# Designing a minibinder for an Uhrbacteria four-helix bundle

The target, a four-helix bundle protein from Candidatus Uhrbacteria (possibly one domain of it): MFVEPYKNLLVWQKANELRRMIFQLTQPLEKNHRRLASQMQAAARSVPQNIAEAYKKGQLGTLIQATKVSGGSLEELLEDLEDCQEDGIIDPEKCAAALKNGRNTKYFIDRYLVGLIKKQASGTWKSRWNPK

The starting binder, an 88-residue minibinder: HRRRRRRRRRRRRALQAELEETLERTIDAEEAFERRHGGGDGDDDVRSQLKQLFDEGSEALVDASDGDEAAFEQAIDLFQQYIDLMER

Folding the sequences together gives this model.
Amino acid sequence: MFVEPYKNLLVWQKANELRRMIFQLTQPLEKNHRRLASQMQAAARSVPQNIAEAYKKGQLGTLIQATKVSGGSLEELLEDLEDCQEDGIIDPEKCAAALKNGRNTKYFIDRYLVGLIKKQASGTWKSRWNPK
Amino acid sequence: HRRRRRRRRRRRRALQAELEETLERTIDAEEAFERRHGGGDGDDDVRSQLKQLFDEGSEALVDASDGDEAAFEQAIDLFQQYIDLMER
């Protein structure tokens, strides 16, 4: 019944979907590419986690900063996926799907960030945590 | 009350799915627009209108994400207008 408010965020949902995809994708890498797998998993976890933690605090400036940090973690992850694709160490179809999902997630992050920045400039943010 | 709660959740999921689909279509529309116009040149009026629609749609996206259900329809409408203008 109760759903944590941040789980209703489309940007979080897209990021969490990506996180789960990366977890699955990187399991075959654990044996021979352990450091890379761990790095990709950490970056993928960071994307939804930073947004969720900041959203719970209810401070717009904090949320904007965390959303930017999530964008950076996602860029790191996309670079690792591109390397995996080039090196041929991940199934090509799964890697292409993860790249598509990750790039879409980046677009969702960017739109969310624009909206938050516009709300900050106009002073009109009406978060659930601060209904007014 | 159990039936009303299920109906409200179903409506919210439907609106959220529609907004997600619309946002994904904006990606495709932007890519096609950039191919036709070389990534930023051309008609300043169109680009100004696109920026306004994008900004307003993004603000509505934040409102919808914060639980304003009416804002789902607003965001969908604004991003649909954004797509329509790019495809014109």
């Amino acid at each position: 019944m109760f759903v944590e408010p941040y789980k209703n965020l489309l940007v979080w949902q897209k990021a969490n979907e990506l996180r789960r995809m990366i977890f699955q994708l990187t399991q075959p890498l654990e044996k021979n590419h352990r450091r890379l797998a761990s790095q990709m998993q950490a970056a993928a976890r960071s994307v939804p986690q930073n947004i969720a933690e900041a959203y719970k605090k209810g401070q717009l400036g904090t949320l904007i900063q965390a959303t930017k940090v999530s964008g950076g973690s996602l860029e790191e992850l996309l670079e690792d996926l591109e390397d995996c694709q080039e090196d041929g160490i991940i199934d090509p179809e799964k890697c292409a799907a993860a790249l598509k999902n990750g790039r879409n997630t980046k677009y969702f992050i960017d739109r969310y960030l624009v909206g938050l920045i516009k709300k900050q400039a106009s002073g009109t943010w009406k978060s659930r945590w601060n209904p007014k | 009350h159990r039936r009303r709660r299920r109906r409200r959740r179903r409506r919210r999921r439907a609106l959220q799915a529609e907004l997600e689909e619309t946002l994904e279509r904006t990606i495709d529309a932007e890519e096609a627009f950039e191919r036709r116009h070389g990534g930023g040149d051309g008609d300043d009026d169109v680009r100004s209108q696109l920026k306004q629609l994008f900004d307003e749609g993004s603000e509505a996206l934040v409102d919808a994400s914060d639980g304003d259900e009416a804002a789902f329809e607003q965001a969908i409408d604004l991003f649909q207008q954004y797509i329509d203008l790019m495809e014109r």

Binder helix 1 runs from target N8 and L10 past K14 and F108 to N104 and Y107. Helix 2 covers target V114, G115 and L116, and brings acidic side chains to target K118 and K119. Both helices touch target R111, making this a basic surface with hydrophobic patches.

Every structure and binding outcome here comes from computation, with no experimental measurement behind it. Each round makes substitutions in the best design so far, the incumbent, and is compared with it.

## Helix 1 and the acidic rim

In round 1, I27F is predicted to weaken binding greatly. Binder I27 lies against target N104 and Y107, whereas the phenylalanine keeps only Y107. Further along helix 1, E20 gains packing against target K14, but Q16 loses its hydrogen bond to the target N8 backbone and E24 leaves target F108. In this setting, the ring may disturb how the helix sits.

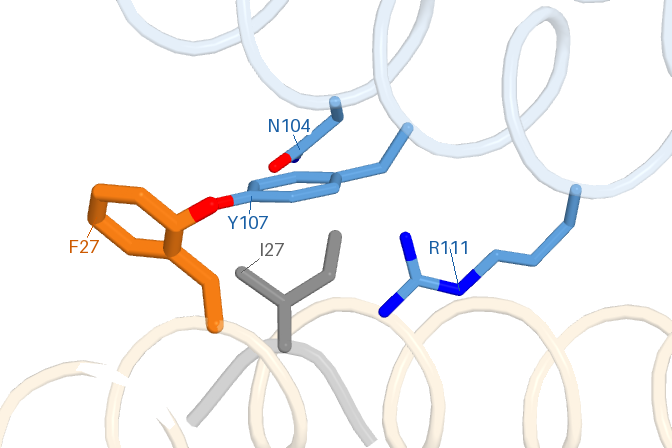
I27F beside target N104, Y107 and R111, with the old side chain gray, the new one orange and target residues blue. Throughout, dashed lines are the polar contacts of just the one model drawn; the text counts only contacts that most of the models share.

In round 2, introducing Q16H+E59W+V62F sharply lowers the predicted affinity. Binder Q16 normally hydrogen-bonds to target N8 and Q13, E59 rests on target K118, and V62 fits against target Y112, G115 and L116. Three rings could crowd both helices, but the variant cannot be placed reliably, so the cause stays open.

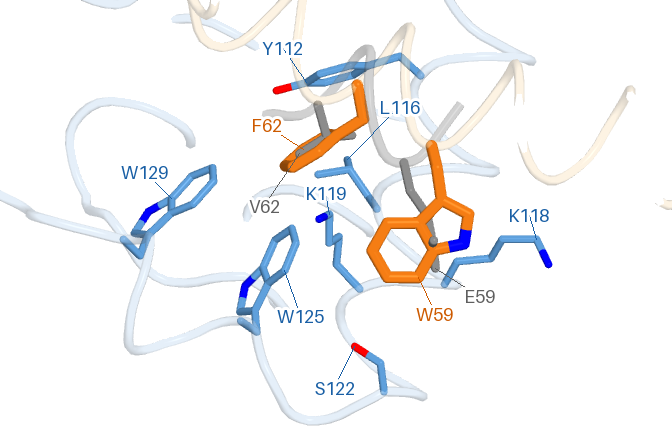
V62F and E59W with target Y112, L116, K118, K119, S122, W125 and W129.

Round 3 tests Q16D, whose modelled binding is far weaker than the incumbent's. The aspartate still touches target L10, but the hydrogen bonds to the target N8 backbone and Q13 both disappear. Aspartate is shorter than glutamine and has no amide to donate a hydrogen bond, which probably explains the loss.

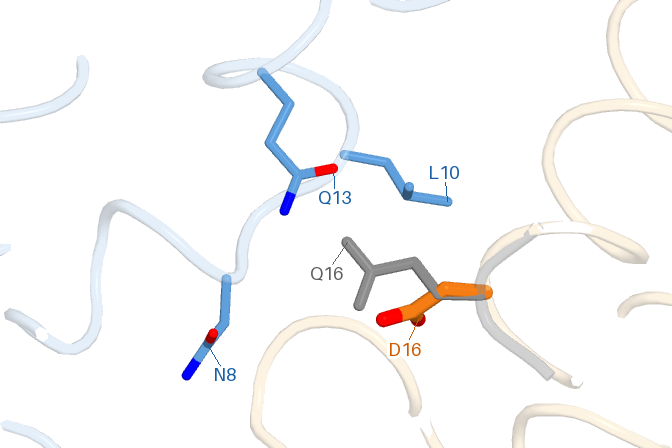
Q16D with target N8, L10 and Q13.

Relative to the incumbent, R12N+L19S+I27M in round 4 makes the predicted interaction much weaker. The original side chains cover target N8, L10 and the N104/Y107 pair, respectively. Serine offers target L10 little hydrophobic surface, but with three substitutions and no dependable model of the complex, that is only one candidate explanation.

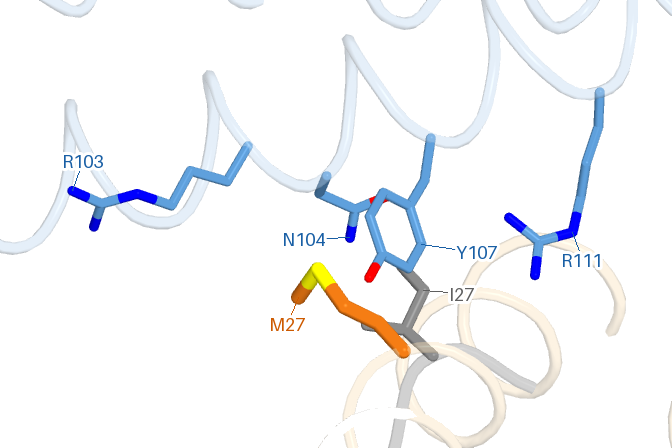
I27M with target R103, N104, Y107 and R111.

For round 5, the expected effect of E20D+E30S+D63E is much weaker binding. All three original residues form salt bridges, with target K14, R111 and K119 respectively. The substitutions shorten one acid, remove another and lengthen the third. Reach may matter alongside charge, although no trustworthy binding arrangement emerges to show it.

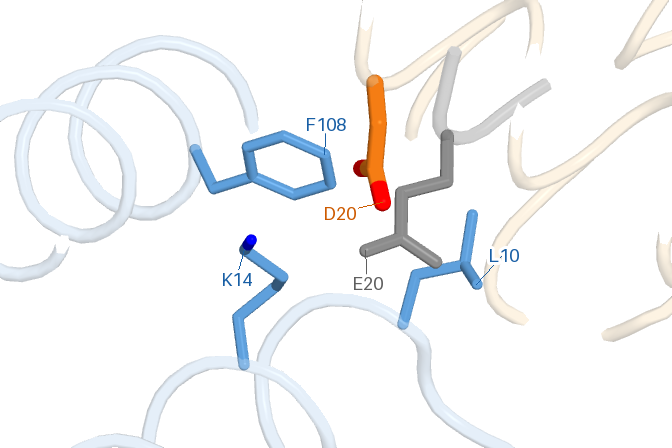
E20D with target L10, K14 and F108.

## Helix 2 and the target's basic face

If the binder takes E56D, as in round 6, its complex is predicted to form about as readily. Neither acid makes a lasting contact with the target from this helix 2 position, and the charge is conserved. The starting design remains the incumbent.

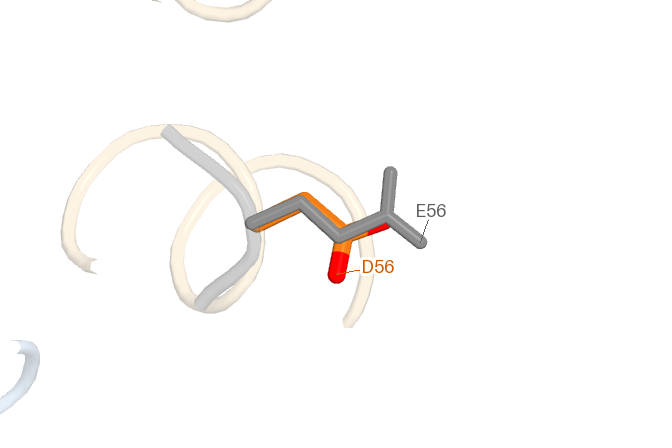
E56D, with no target residue close enough to be drawn.

In round 7, E30N+F54Y+S58L greatly weakens predicted binding. Binder E30 pairs with target R111, F54 lies over target R111 and V114, and S58 also touches V114. Removing an acid while enlarging two neighbouring side chains could upset this whole patch, but the modelled placement is too uncertain to separate the effects.

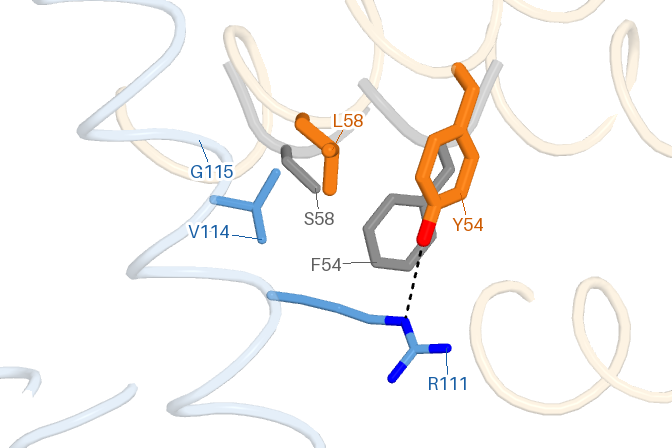
S58L and F54Y with target R111, V114 and G115.

Introducing L23R in round 8 lowers the computed affinity. Leucine sits against target F108, a natural hydrophobic partner. Arginine turns instead to target N104 and Y107, hydrogen-bonding to N104 but bringing its positive charge near target K100. Binder E24 also loses its salt bridge to target K14, and Q16 its bond to the target N8 backbone. Repulsion and these losses seem to outweigh the new contacts.

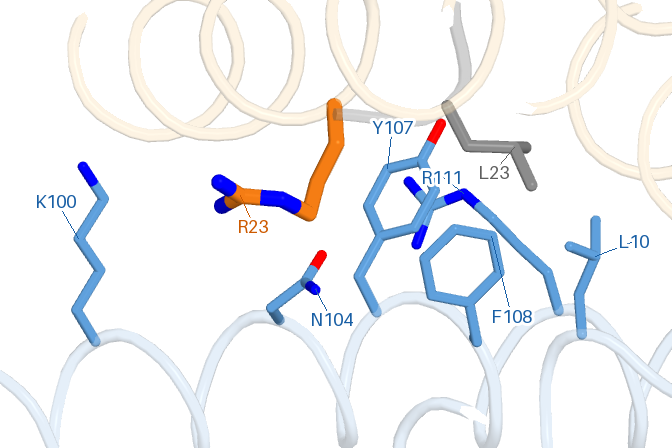
L23R with target L10, K100, N104, Y107, F108 and R111.

Round 9 assesses I27L+E59Q+V62N, and its predicted binding is on par with the incumbent's. The binder, however, sits differently. L27 now occupies the target Y112/G115/L116 patch that V62 held, while N62 hydrogen-bonds to target K14, E17 and N104, and Q59 has no persistent partner. This says little about tolerance in the original orientation, and the substitutions are not kept.

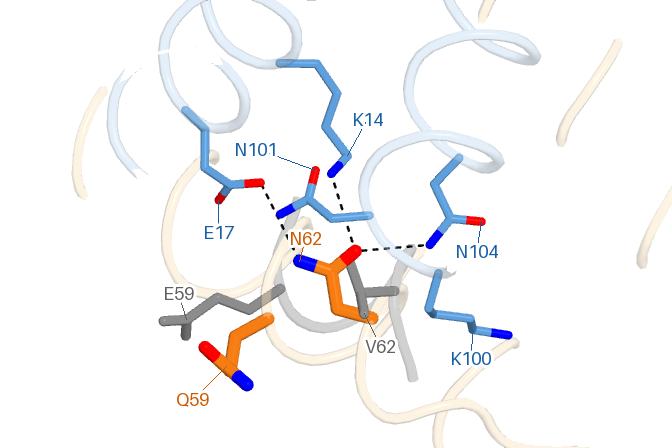
V62N and E59Q, with the old binder laid onto the new pose, beside target K14, E17, K100, N101 and N104.

Relative to the incumbent, R12Y in round 10 makes the modelled interaction neither stronger nor weaker. Tyrosine rests against target N8 as arginine does, so this edge contact apparently needs no charge. Binder Q16 loses its hydrogen bond to target Q13 at no evident cost. R12 stays.

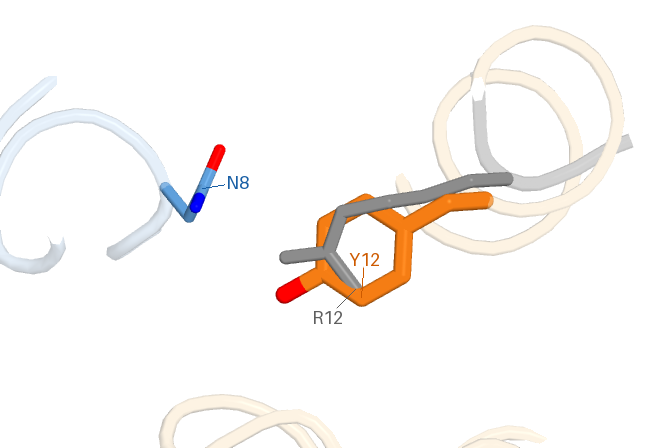
R12Y beside target N8.

In round 11, the likely effect of T26N+D55E+L61H is weaker predicted binding. Binder N26 keeps the hydrogen bond to target R111 and adds contact with Y107, and binder E55 preserves the salt bridge to target K118. H61, though, gives up leucine's packing against target R111 and only grazes L10. That is the most visible loss, but it is not tested alone.

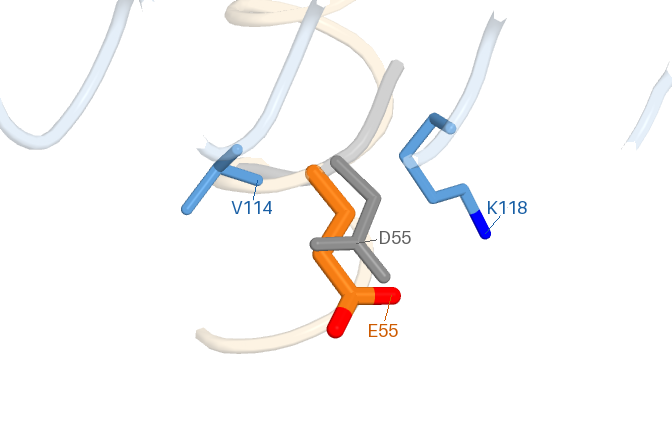
D55E with target V114 and K118.

## The Y107 patch and the target's loops

If the binder undergoes T26A+I27F+S65Q, in round 12, its complex is expected to form more readily, and this variant becomes the incumbent. A26 trades a hydrogen bond to target R111 for packing against Y107, and F27 spreads across target R103, N104 and Y107. Where binder S65 only brushes the target, Q65 lies against target L9 and L10 and hydrogen-bonds to the L10 backbone, while its own backbone bonds to target W129.

I27F alone fares badly in round 1, so context matters. Alanine may let the ring settle, or glutamine may compensate for it; no single substitution can take the credit.

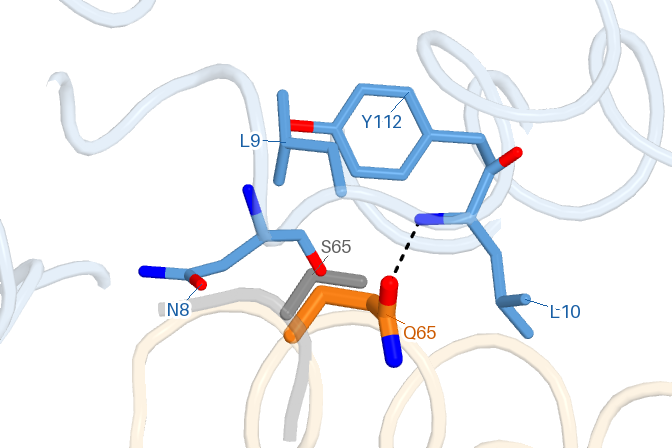
S65Q with target N8, L9, L10 and Y112.

In round 13, V62F weakens the computed binding. The ring keeps valine's contacts with target Y112, G115, L116 and K119 and adds W125. However, binder E59 loses contact with target K119, and Q65 with target L9. Glycine lets a helix approach closely, and a bulky residue opposite target G115 may hinder that approach.

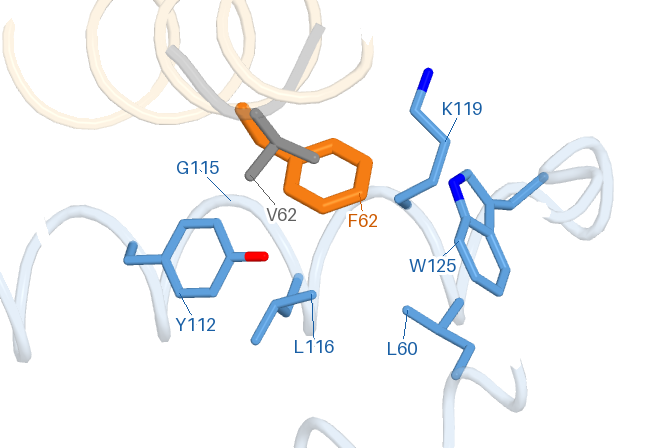
V62F with target L60, Y112, G115, L116, K119 and W125.

Introducing E30N in round 14 reduces the predicted affinity. In this incumbent, binder E30 both touches target Y107 and hydrogen-bonds to it; asparagine retains only the touch. A new bond from binder E24 to target N104 does not make up the difference. Glutamate's reach and charge probably both suit this basic region.

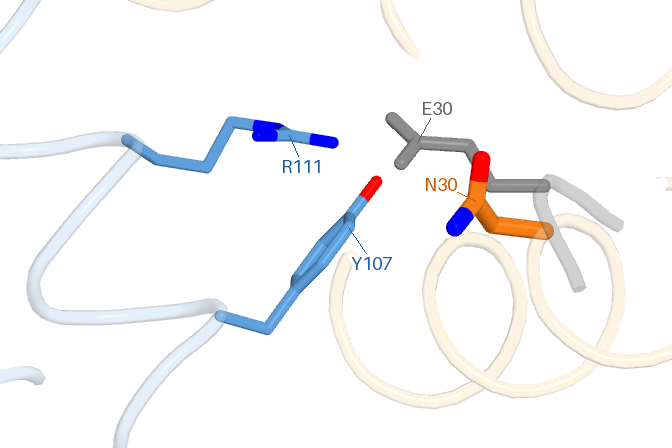
E30N with target Y107 and R111.

Round 15 examines F27I+Q65T+D66N, whose modelled binding is far weaker than the incumbent's. I27 no longer reaches target R103. T65 keeps target L9 but loses L10 and glutamine's hydrogen bonds. N66 merely rests against target W125, whereas aspartate hydrogen-bonds to target Y55 and W125 and, backbone to backbone, to R128. The polar network at this end of helix 2 largely dissolves, plausibly at a cost, though the three effects cannot be separated.

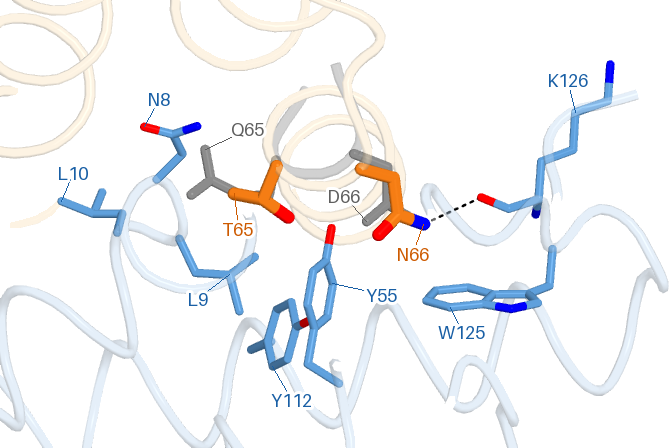
D66N and Q65T with target N8, L9, L10, Y55, Y112, W125 and K126.

Relative to the incumbent, E20F in round 16 makes the predicted interaction weaker. Phenylalanine keeps glutamate's packing against target L10, K14 and F108, adds Q13 and removes a negative charge near target E17. It also forfeits the salt bridge to target K14, and binder E24 now lies close to target E17. The ion pair appears to be worth more than the extra surface.

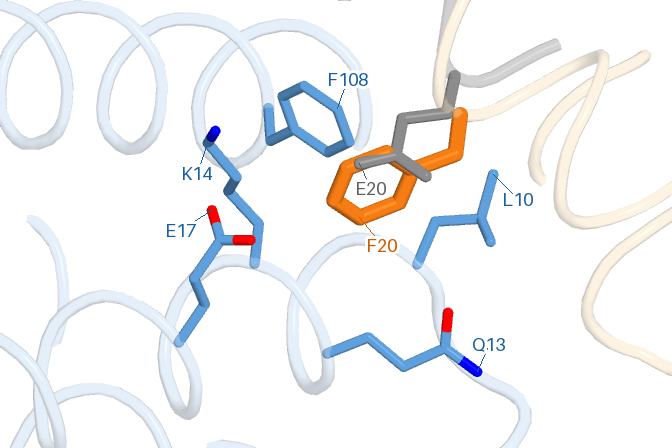
E20F with target L10, Q13, K14, E17 and F108.

## Around target R111

For round 17, the predicted effect of F79Y is that binding gets neither stronger nor weaker. Both rings reach from helix 3 to lie against target R111, and binder L23 now touches that arginine too. The added hydroxyl finds no hydrogen-bond partner on the target, and F79 is retained.

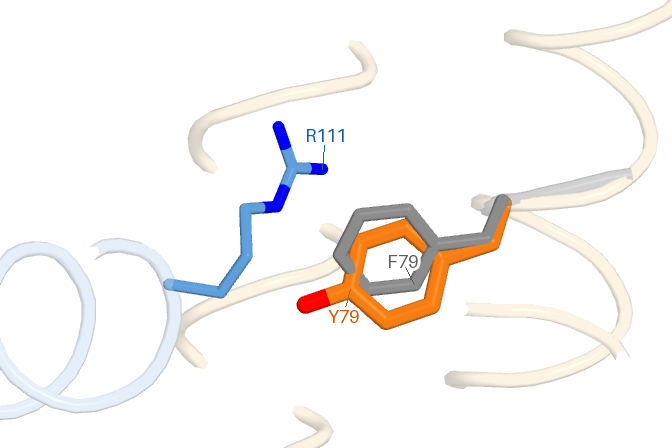
F79Y beside target R111.

If the binder takes F54A, in round 18, its complex is predicted to form more readily, and the substitution is kept. The ring's packing against target R111 and V114 gives way to a hydrogen bond from the binder backbone to R111. Binder S58 gains a bond to the target R111 backbone, while F27 and D28 reach target K100, the latter through a salt bridge. Removing the ring probably makes room for the arginine and lets the helices sit more snugly.

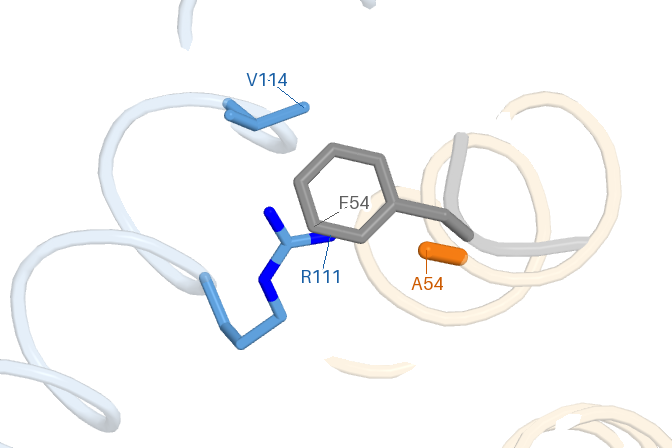
F54A with target R111 and V114.

## What the target wants from a binder

The best design carries T26A+I27F+F54A+S65Q. It has a confidently modelled interface and is predicted to bind far better than the starting design.

Final sequence: HRRRRRRRRRRRRALQAELEETLERAFDAEEAFERRHGGGDGDDDVRSQLKQLADEGSEALVDAQDGDEAAFEQAIDLFQQYIDLMER

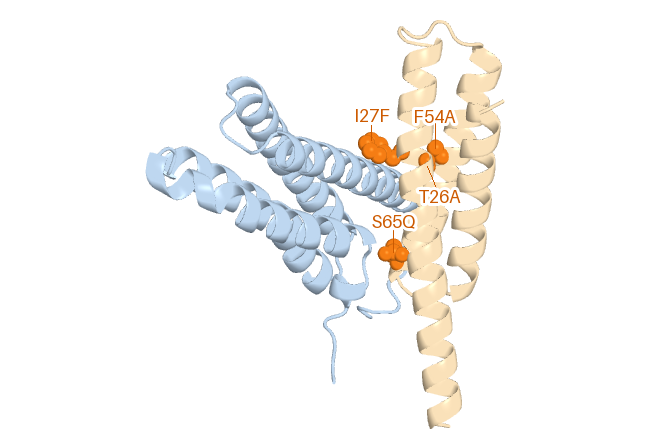
The whole final complex, with the target pale blue, the binder pale orange and the side chains that differ from the start as orange spheres.

On helix 1, the predictions favor glutamine at 16 for hydrogen bonding near target N8, glutamate at 20 for target K14, leucine at 23 against target F108, and glutamate at 30 beside target Y107. Phenylalanine at 27 is favored only in company with A26 and Q65. Binder E24, D28 and E31 add salt bridges to target K14 and K100, though none is tested directly.

On helix 2, they favor alanine at 54 beside target R111 and a compact valine at 62 opposite target G115. Binder S58 and L61 also engage R111, D63 pairs with target K119, and Q65 and D66 hydrogen-bond to the target's loop regions, although these positions change only in combinations. Positions 12, 56 and 79 tolerate the one alternative tried at each.

The predictions argue against a positive charge at 23, shorter side chains at 16 or 30, and large rings at 20, 54 or 62. Overall, they favor acids that reach the target's lysines and hydrophobic side chains small enough to let both helices lie close.